The starting design was an antibody Fv, modelled against strands and neighbouring loops near the C terminus of the phosphohistidine phosphatase SixA from Cellvibrionaceae. All structures and binding effects described here were computed, and none was measured.

Target sequence: MELFVLRHGHAEAEASSDSLRPLSATGAKEIAEIYSKCSDSLANVELILVSPYVRAQQTLSTLTDLSPHLQNVPQQTTTLLVPGASSMAIIDYLYTQATECSVGSILLVSHQPLVGTLVDSLCNLDPGCYRMGTAAMASIDADVVAAGCAELRWLRHP

Starting design: VH: EVQLVESGGGLVQPGGSLRLSCAASGFTENYLRMHWVRQAPGKGLEWVAYILSDANIRSYADSVKGRFTISADTSKNTAYLQMNSLRAEDTAVYYCARRRERNRRNPRAPIGRAFAYWGQGTLVTVSS VL: DIQMTQSPSSLSASVGDRVTITCRASQSIILLLAWYQQKPGKAPKLLIYSASNLQSGVPSRFSGSRSGTDFTLTISSLQPEDFATYYCQQNFYRSRTFGQGTKVEIK

Modelled complex:
């Protein structure tokens, strides 16, 4: 399986609640920049998983507005990708998609701290050996979708 | 065609320094991942160091930590191993090696992590 | 650190023999083990990756298997070109540890 882990773009600081904080203009620019660096890699994405939080949803809509291919990829909104979610829970779900649904390439749109713990867990990396800034994208090769069983292919920033 | 070519080996006195190069060609990736593996005369293979250039991730064997530094110049598709404070036990043939790229024609095929590509090696001799 | 223990250290066999080399990991590496062949004066050549997957261009007489932390390389019918030293390597930890090697000689 091929995994792409995208942290949402820069978001406004003010909203009625954290889950409603919208993507900023800076964030939209960041998404355009990361897409320009990753567009060829994303051409094979078969499924998109996205956090229900407004900034993640807007990150995805900004990305799909730029990408003819991603506009036609099935999307699932899931609480498995909210900031405080368990990396083990999303890993188990990804394993199911790979083995039972034969999905070969997935884009995840999520938040810190989850994106950092997910990449660390899958790739057996020490905390703090890299940074997931806003709109950063990690590409992961996972012949087996399980903790320690994947390899970081690249990490790119806007 | 994929190739890895090491250079920079030679004779050096204990406490001296050398810089090895590994030039990579035939890969389609625009980042560099590379391992160094060494083999002392008549001995087995020893993993030495790793770099993933885009993520600035580096790791070293305990036997070389603090003395060796791995780096990369992605514009030249070249990895480097800076070897300082060399000791007699560092005498070896030094190989660069890496795993294969994802097959774009069969993107579901397993890639593995094993070293599918090796250079022919460069000899480092540390002797008085 | 993880240790990879190969056995035997050397063996002698005749052309046509079935040859078995074992490798034990001191900790779980799941299936992430590779086997390499090395001939004198040459770089190592990948034979098997992820315990049992045959590398492209490698003859089908080579096979790999796993039982827990014990891994086996089998050559079903030894050929004259199979004289070499064989190494296992764990691919789970970033340290990529090799076994000490097994030298295969003709009787």
């Amino acid at each position: 399986m091929e995994l792409f882990v995208l942290r949402h773009g820069h978001a406004e600081a003010e909203a009625s609640s954290d889950s409603l904080r919208p993507l900023s203009a800076t964030g939209a620019k960041e998404i355009a920049e990361i897409y320009s660096k990753c567009s060829d890699s994303l051409a094979n994405v078969e499924l998109i998983l996205v956090s229900p939080y407004v900034r993640a949803q807007q990150t995805l809509s900004t990305l799909t507005d730029l990408s003819p291919h991603l506009q036609n990829v099935p999307q699932q909104t899931t609480t498995l990708l909210v900031p405080g979610a368990s990396s083990m829970a999303i890993i188990d779900y990804l394993y199911t998609q790979a083995t039972e649904c034969s999905v070969g390439s997935i884009l995840l749109v999520s938040h810190q701290p989850l994106v950092g713990t997910l990449v660390d867990s899958l790739c057996n990396l020490d905390p703090g050996c890299y940074r997931m800034g806003t709109a950063a994208m990690a590409s992961i090769d996972a012949d087996v979708v399980a903790a320690g069983c994947a390899e970081l292919r690249w990490l790119r920033h806007p | 065609e994929v190739q890895l070519v090491e250079s920079g080996g030679g004779l050096v006195q204990p406490g001296g320094s050398l810089r090895l190069s590994c030039a990579a060609s035939g890969f389609t990736e625009n980042y560099l991942r590379m391992h160094w593996v060494r083999q002392a005369p008549g001995k087995g293979l020893e993993w030495v160091a790793y770099i993933l250039s885009d993520a600035n991730i580096r790791s070293y064997a305990d036997s070389v930590k603090g003395r060796f530094t791995i780096s990369a110049d992605t514009s030249k598709n070249t990895a480097y191993l800076q070897m300082n404070s060399l000791r007699a036990e560092d005498t070896a043939v030094y190989y660069c090696a890496r795993r294969r790229e994802r097959n774009r024609r069969n993107p579901r095929a397993p890639i593995g992590r094993a070293f599918a590509y090796w250079g022919q090696g460069t000899l480092v001799t540390v002797s008085s | 650190d993880i240790q990879m223990t190969q056995s035997p250290s050397s063996l002698s066999a005749s052309v046509g023999d079935r040859v078995t080399i074992t490798c034990r990991a001191s900790q779980s590496i799941i299936l992430l083990l590779a086997w390499y062949q090395q001939k004198p004066g040459k770089a190592p050549k990948l034979l098997i990756y992820s315990a049992s997957n045959l590398q492209s261009g490698v003859p089908s007489r080579f096979s790999g298997s796993r039982s827990g932390t014990d891994f086996t390389l089998t050559i079903s019918s030894l050929q004259p070109e199979d004289f070499a030293t064989y190494y296992c390597q764990q691919n789970f930890y970033r340290s990529r540890t090799f076994g000490q090697g097994t030298k295969v000689e003709i009787k």

Numbering runs sequentially along each chain, without an antibody scheme. Binder residues are marked heavy or light, and unmarked residues belong to the target.

Much of the interface paired binder arginines with target acids. Heavy R33, heavy R99 and light R96 formed salt bridges with E151, heavy R99 and heavy R102 with D141, and heavy R108 with E46. In CDR-H3, the backbones of heavy I111 and heavy G112 hydrogen-bonded to D143. Heavy Y31 lay against R153 and W154, while light I30 and light F92 covered C149 and G148, respectively.

In trial 1, heavy I111G made predicted binding far weaker. The isoleucine had rested against D141 while its backbone bonded to D143, and with glycine the binder could not be placed reliably. Glycine can make the same backbone bond, so the likely cost was lost packing and a looser loop. The starting design remained the running best.

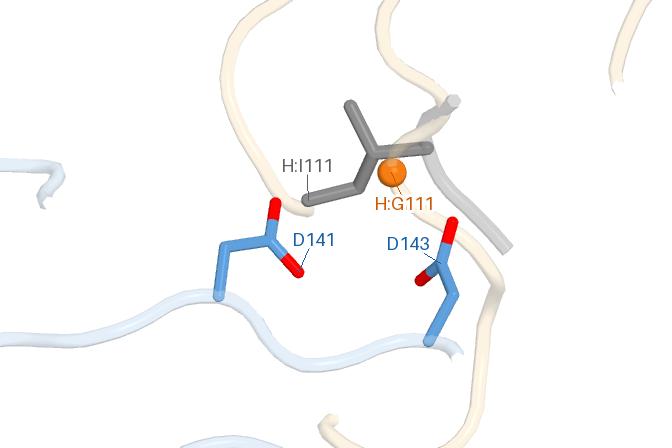
Heavy I111G is shown near target D141 and D143, with the old side chain in gray, the new in orange and target residues in blue. These views use one predicted model apiece and draw its polar contacts as dashes; some don't hold up in repeat predictions, and the text doesn't count them.

In simulations for trial 2, the heavy I111V/R113K variant was predicted to bind far more favorably than the running best. Heavy V111 preserved the contacts with D141 and D143. Heavy K113, like the arginine, hydrogen-bonded to the backbones of G148 and A150, and it also settled against A150 and E151, although heavy R108 lost contact with G104. The slimmer lysine may have fitted this target loop more closely, but neither change was tested separately. Both were carried forward.

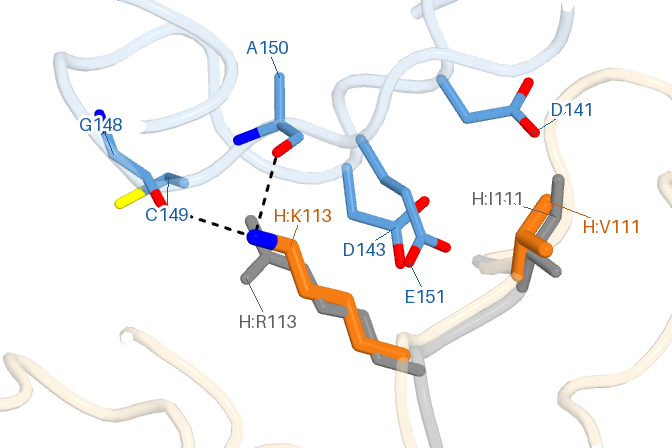
Heavy I111V/R113K is shown with target D141, D143 and G148 through E151.

The heavy N56E variant of trial 3 was expected to bind about as tightly as the running best. Both asparagine and glutamate at this CDR-H2 position only grazed C129, so the added charge apparently had no partner. The change was not kept.

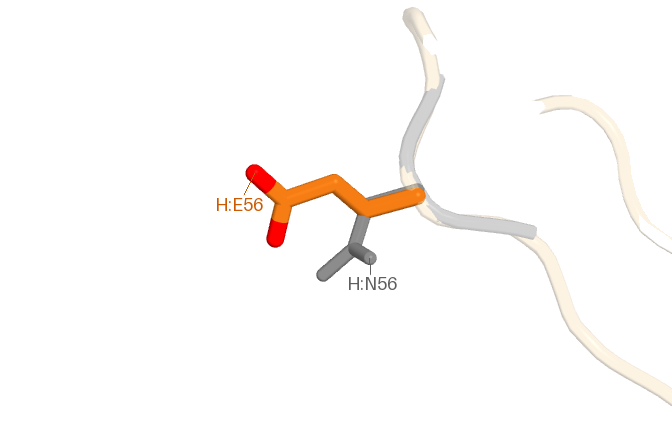
Heavy N56E is shown, with no target residue near enough to be drawn.

Next to the running best, the heavy D54E variant of trial 4 was predicted to bind about equally well. This CDR-H2 residue stayed against W154, and the longer glutamate formed a salt bridge with R156, as the aspartate had in the starting design. Elsewhere, heavy R102 gained a bridge to D143 but stopped packing against E2, heavy Y31 lost a hydrogen bond to the R153 backbone, and heavy A55 came away from L155. The gains and losses may have cancelled, and the aspartate stayed.

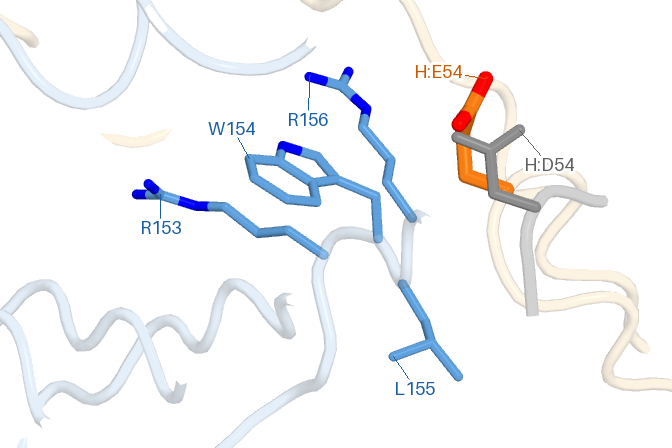
Heavy D54E is shown beside target R153, W154, L155 and R156.

For light F92Y in trial 5, the computed verdict was a roughly equivalent binder. Either ring at this CDR-L3 position lay against G148, with the residue's backbone hydrogen-bonded to N124. The hydroxyl added no new contact, and phenylalanine was retained.

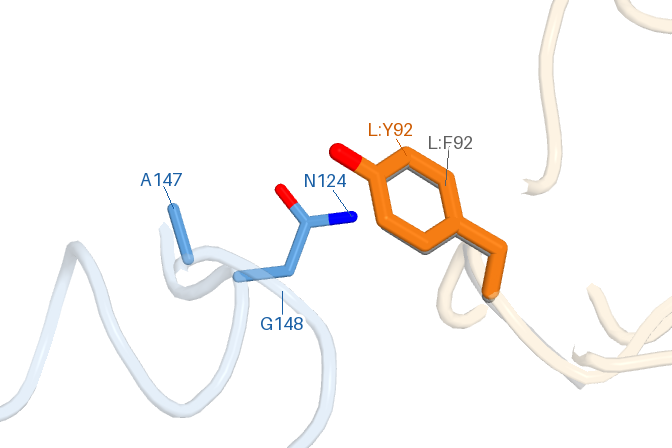
Light F92Y is shown with target N124, A147 and G148.

For the light I30L/R96V variant of trial 6, predicted affinity declined. Light L30 in CDR-L1 still touched C149, but light V96 in CDR-L3 gave up the salt bridge to E151 and made no lasting contact in its place. Heavy Y31 and heavy R33 also lost hydrogen bonds to the backbones of R153 and L152, respectively. The missing charge seemed the likelier cause, though the pair was not separated. Neither change was kept.

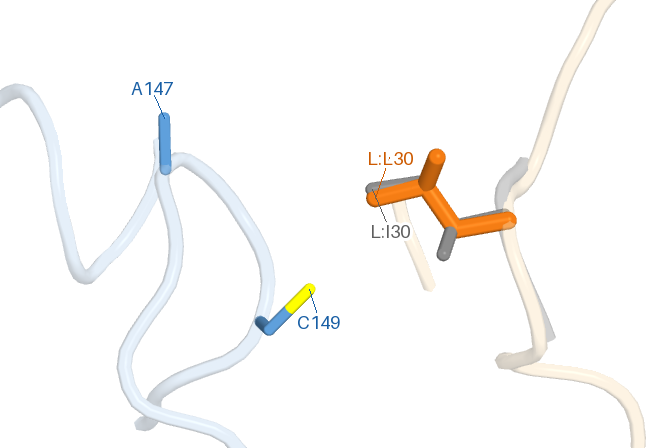
Light I30L is shown near target A147 and C149.

In trial 7, heavy R33K/R99L/G112D with light R94K made modelled binding far weaker, leaving no dependable placement on the target. Heavy R33 had contacted E151 and the L152 backbone, heavy R99 had bridged D141 and E151, and light R94 had paired with D126. Leucine removed a positive charge from this acidic patch, while aspartate put a negative one where the heavy G112 backbone met D143. Either could have hurt, as could the shorter lysines. All were discarded.

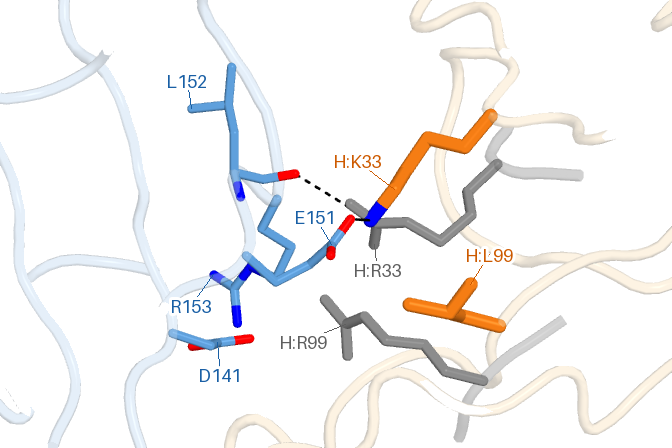
Heavy R33K/R99L is shown with target D141, E151, L152 and R153.

In the simulated complex of trial 8, the light L31F variant was predicted to bind more favorably than the running best. The CDR-L1 leucine had made no consistent contact, whereas phenylalanine reached V144 and C149. The larger ring plausibly covered a hydrophobic patch that leucine had left exposed. This change joined the running best.

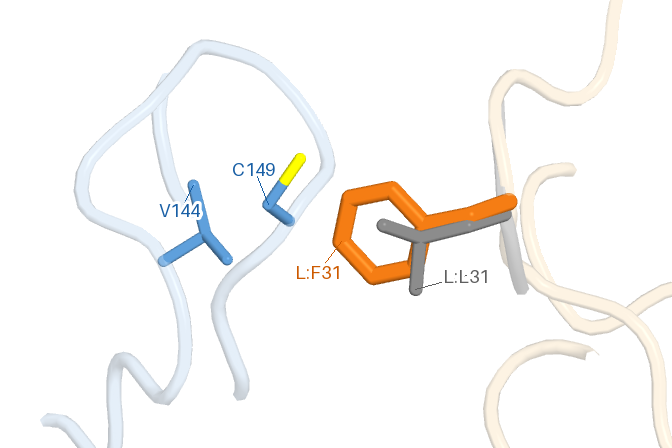
Light L31F is shown beside target V144 and C149.

Taken as a pair, heavy K113N and light L32F in trial 9 were expected to give much looser binding than the running best. Heavy K113 had bonded to the G148 and A150 backbones and lain along A150 and E151, while light L32 had just brushed G148 and C149. The variant's position on the target was uncertain. Asparagine may have been too short to reach those backbones, or the new ring may have crowded the same loop. Both changes were dropped.

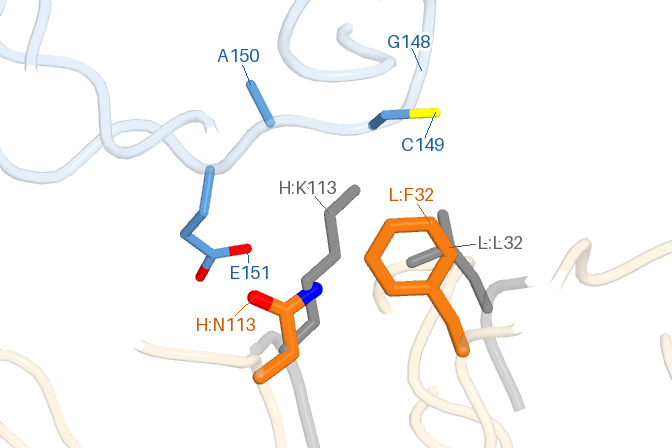
Heavy K113N and light L32F are shown with target G148 through E151.

Compared with the running best, heavy A55Y/R108L/V111D with light L32A in trial 10 was predicted to bind far worse, and no trustworthy complex emerged. Previously, heavy A55 had touched L155, heavy R108 had engaged E46 and the S102 backbone, heavy V111 had bonded through its backbone to D143, and light L32 had skimmed G148 and C149. Losing a salt bridge and placing aspartate near D141 and D143 were plausible penalties, as was the bulky tyrosine, but their shares could not be resolved. None was kept.

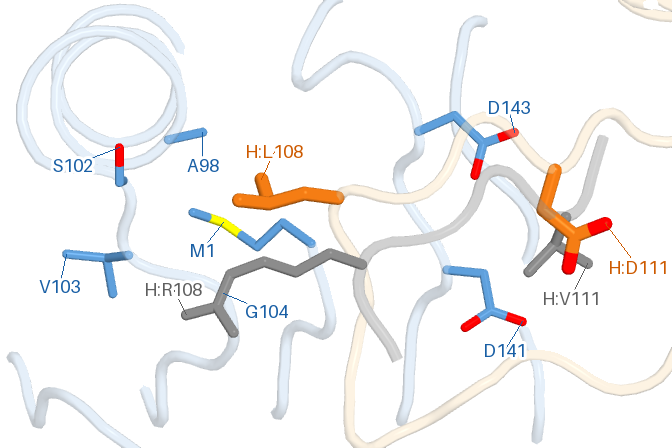
Heavy R108L/V111D is shown laid onto the earlier design's pose, with target residues including S102, G104, D141 and D143.

For heavy N30D/R104H with light N91T/Y93K in trial 11, the computed verdict was an improved binder. In CDR-H1, heavy D30 turned a hydrogen bond with R156 into a salt bridge. In CDR-H3, heavy H104 lay against E2 and hydrogen-bonded to it, where arginine had found no stable partner. Nearby, heavy P107 gained a backbone-to-backbone bond with M1 and contacts with E2 and G104. In CDR-L3, light T91 still had no regular contact, and light K93 only grazed N124, as tyrosine had. Heavy R33 lost its bonds to the L152 and R153 backbones, and heavy R99 its bridge to E151. The contacts suggested a benefit from the heavy changes without isolating it, and the whole set was carried forward.

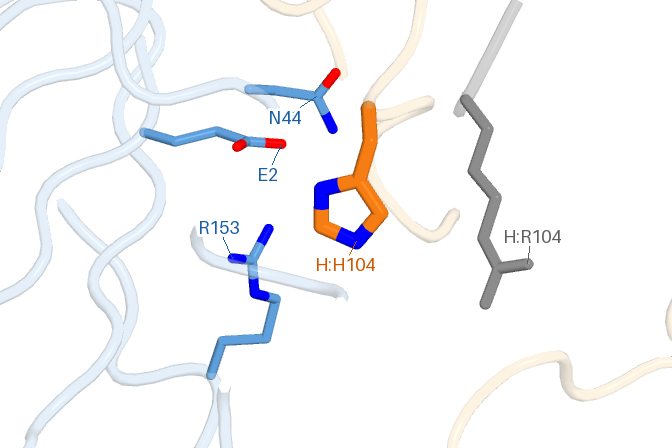
Heavy R104H is shown with target E2, N44 and R153.

For the heavy D54F/R102I variant of trial 12, predicted affinity fell sharply. Heavy D54 had contacted W154 and hydrogen-bonded to the L155 backbone, and heavy R102 had lain against E2 and bridged D141 and D143. The variant had no convincing bound arrangement, perhaps because hydrophobic side chains could not replace those polar interactions. Both were rejected, with their separate effects unknown.

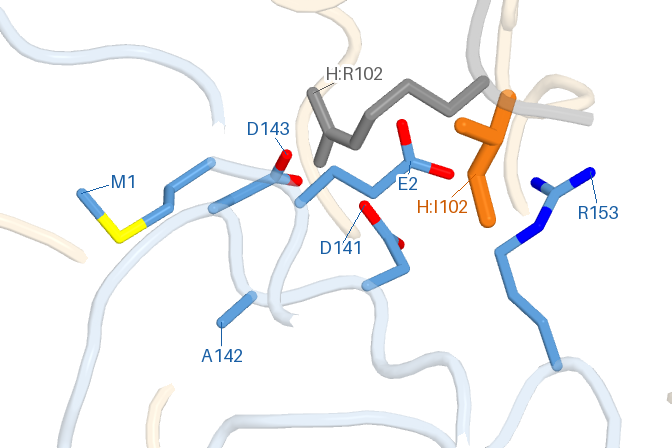
Heavy R102I is shown among target residues including E2, D141, D143 and R153.

In trial 13, heavy A55F made computed binding much weaker. Phenylalanine at this CDR-H2 position touched L155 as alanine had, while heavy I57 lost contact with Y130 and heavy R99 regained its bridge to E151. These shifts did not explain so large a drop, though the ring may have strained the loop's fit. Alanine stayed.

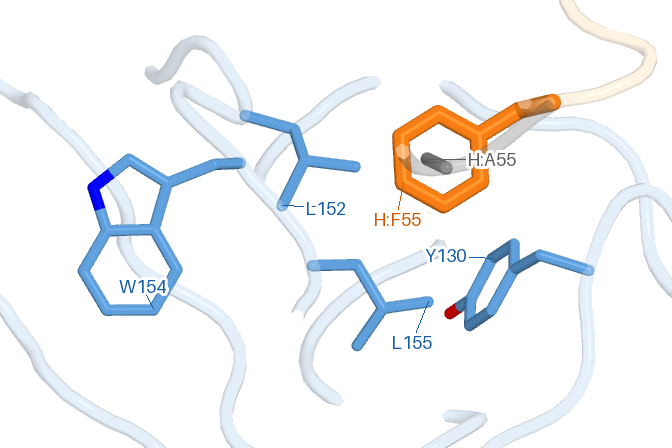
Heavy A55F is shown with target Y130, L152, W154 and L155.

In simulations for trial 14, the light F92Q variant was predicted to bind about as favorably as the running best. Glutamine kept the backbone bond to N124 but lost the ring's packing against N124 and G148. Heavy R99 traded packing against E151 for a salt bridge, and heavy K113 lost its bond to G148. Together with light F92Y, this suggested that the backbone mattered more here than the side chain. The change was not adopted.

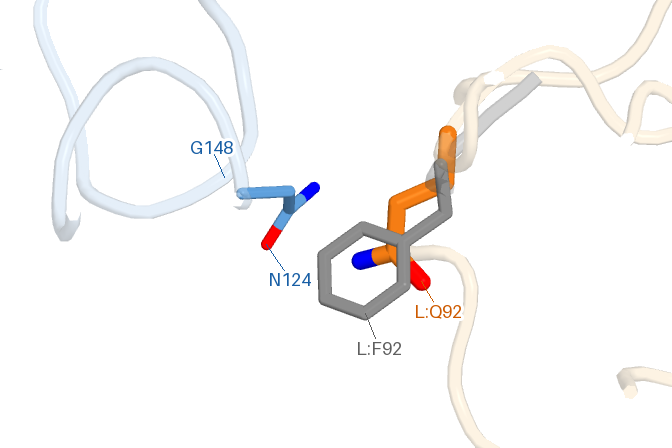
Light F92Q is shown beside target N124 and G148.

The best design overall carried heavy N30D/R104H/I111V/R113K and light L31F/N91T/Y93K. It was predicted to bind far better than the start, with a confidently modelled interface.

Final design: VH: EVQLVESGGGLVQPGGSLRLSCAASGFTEDYLRMHWVRQAPGKGLEWVAYILSDANIRSYADSVKGRFTISADTSKNTAYLQMNSLRAEDTAVYYCARRRERNHRNPRAPVGKAFAYWGQGTLVTVSS VL: DIQMTQSPSSLSASVGDRVTITCRASQSIIFLLAWYQQKPGKAPKLLIYSASNLQSGVPSRFSGSRSGTDFTLTISSLQPEDFATYYCQQTFKRSRTFGQGTKVEIK

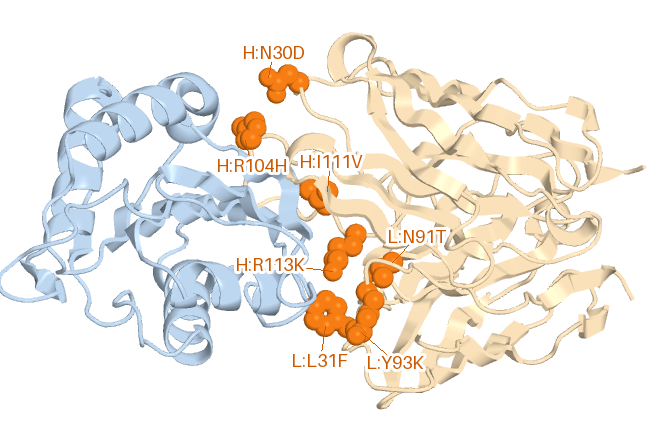
The whole final complex is shown with the target in pale blue, the binder in pale orange and side chains that differ from the start as orange spheres.

Overall, the predictions favored positive side chains facing the target's acids: heavy R99 and heavy R102 at D141 and D143, heavy R108 at E46, and light R96 at E151. They favored a branched hydrophobic residue at heavy 111 followed by glycine, both bonding through the backbone to D143, with heavy K113 reaching G148 and A150. A ring at light 31, over V144 and C149, was the only gain traced to a single change. An acid at heavy 30 facing R156 and histidine at heavy 104 facing E2 were favored as part of a group. Light 92 tolerated tyrosine or glutamine, and heavy 54 and heavy 56 tolerated glutamate. The predictions disfavored glycine at heavy 111 and a bulky ring at heavy 55, as well as combinations that replaced salt-bridging arginines with hydrophobic residues, put acids beside D141 and D143, or shortened heavy 113 while enlarging light 32.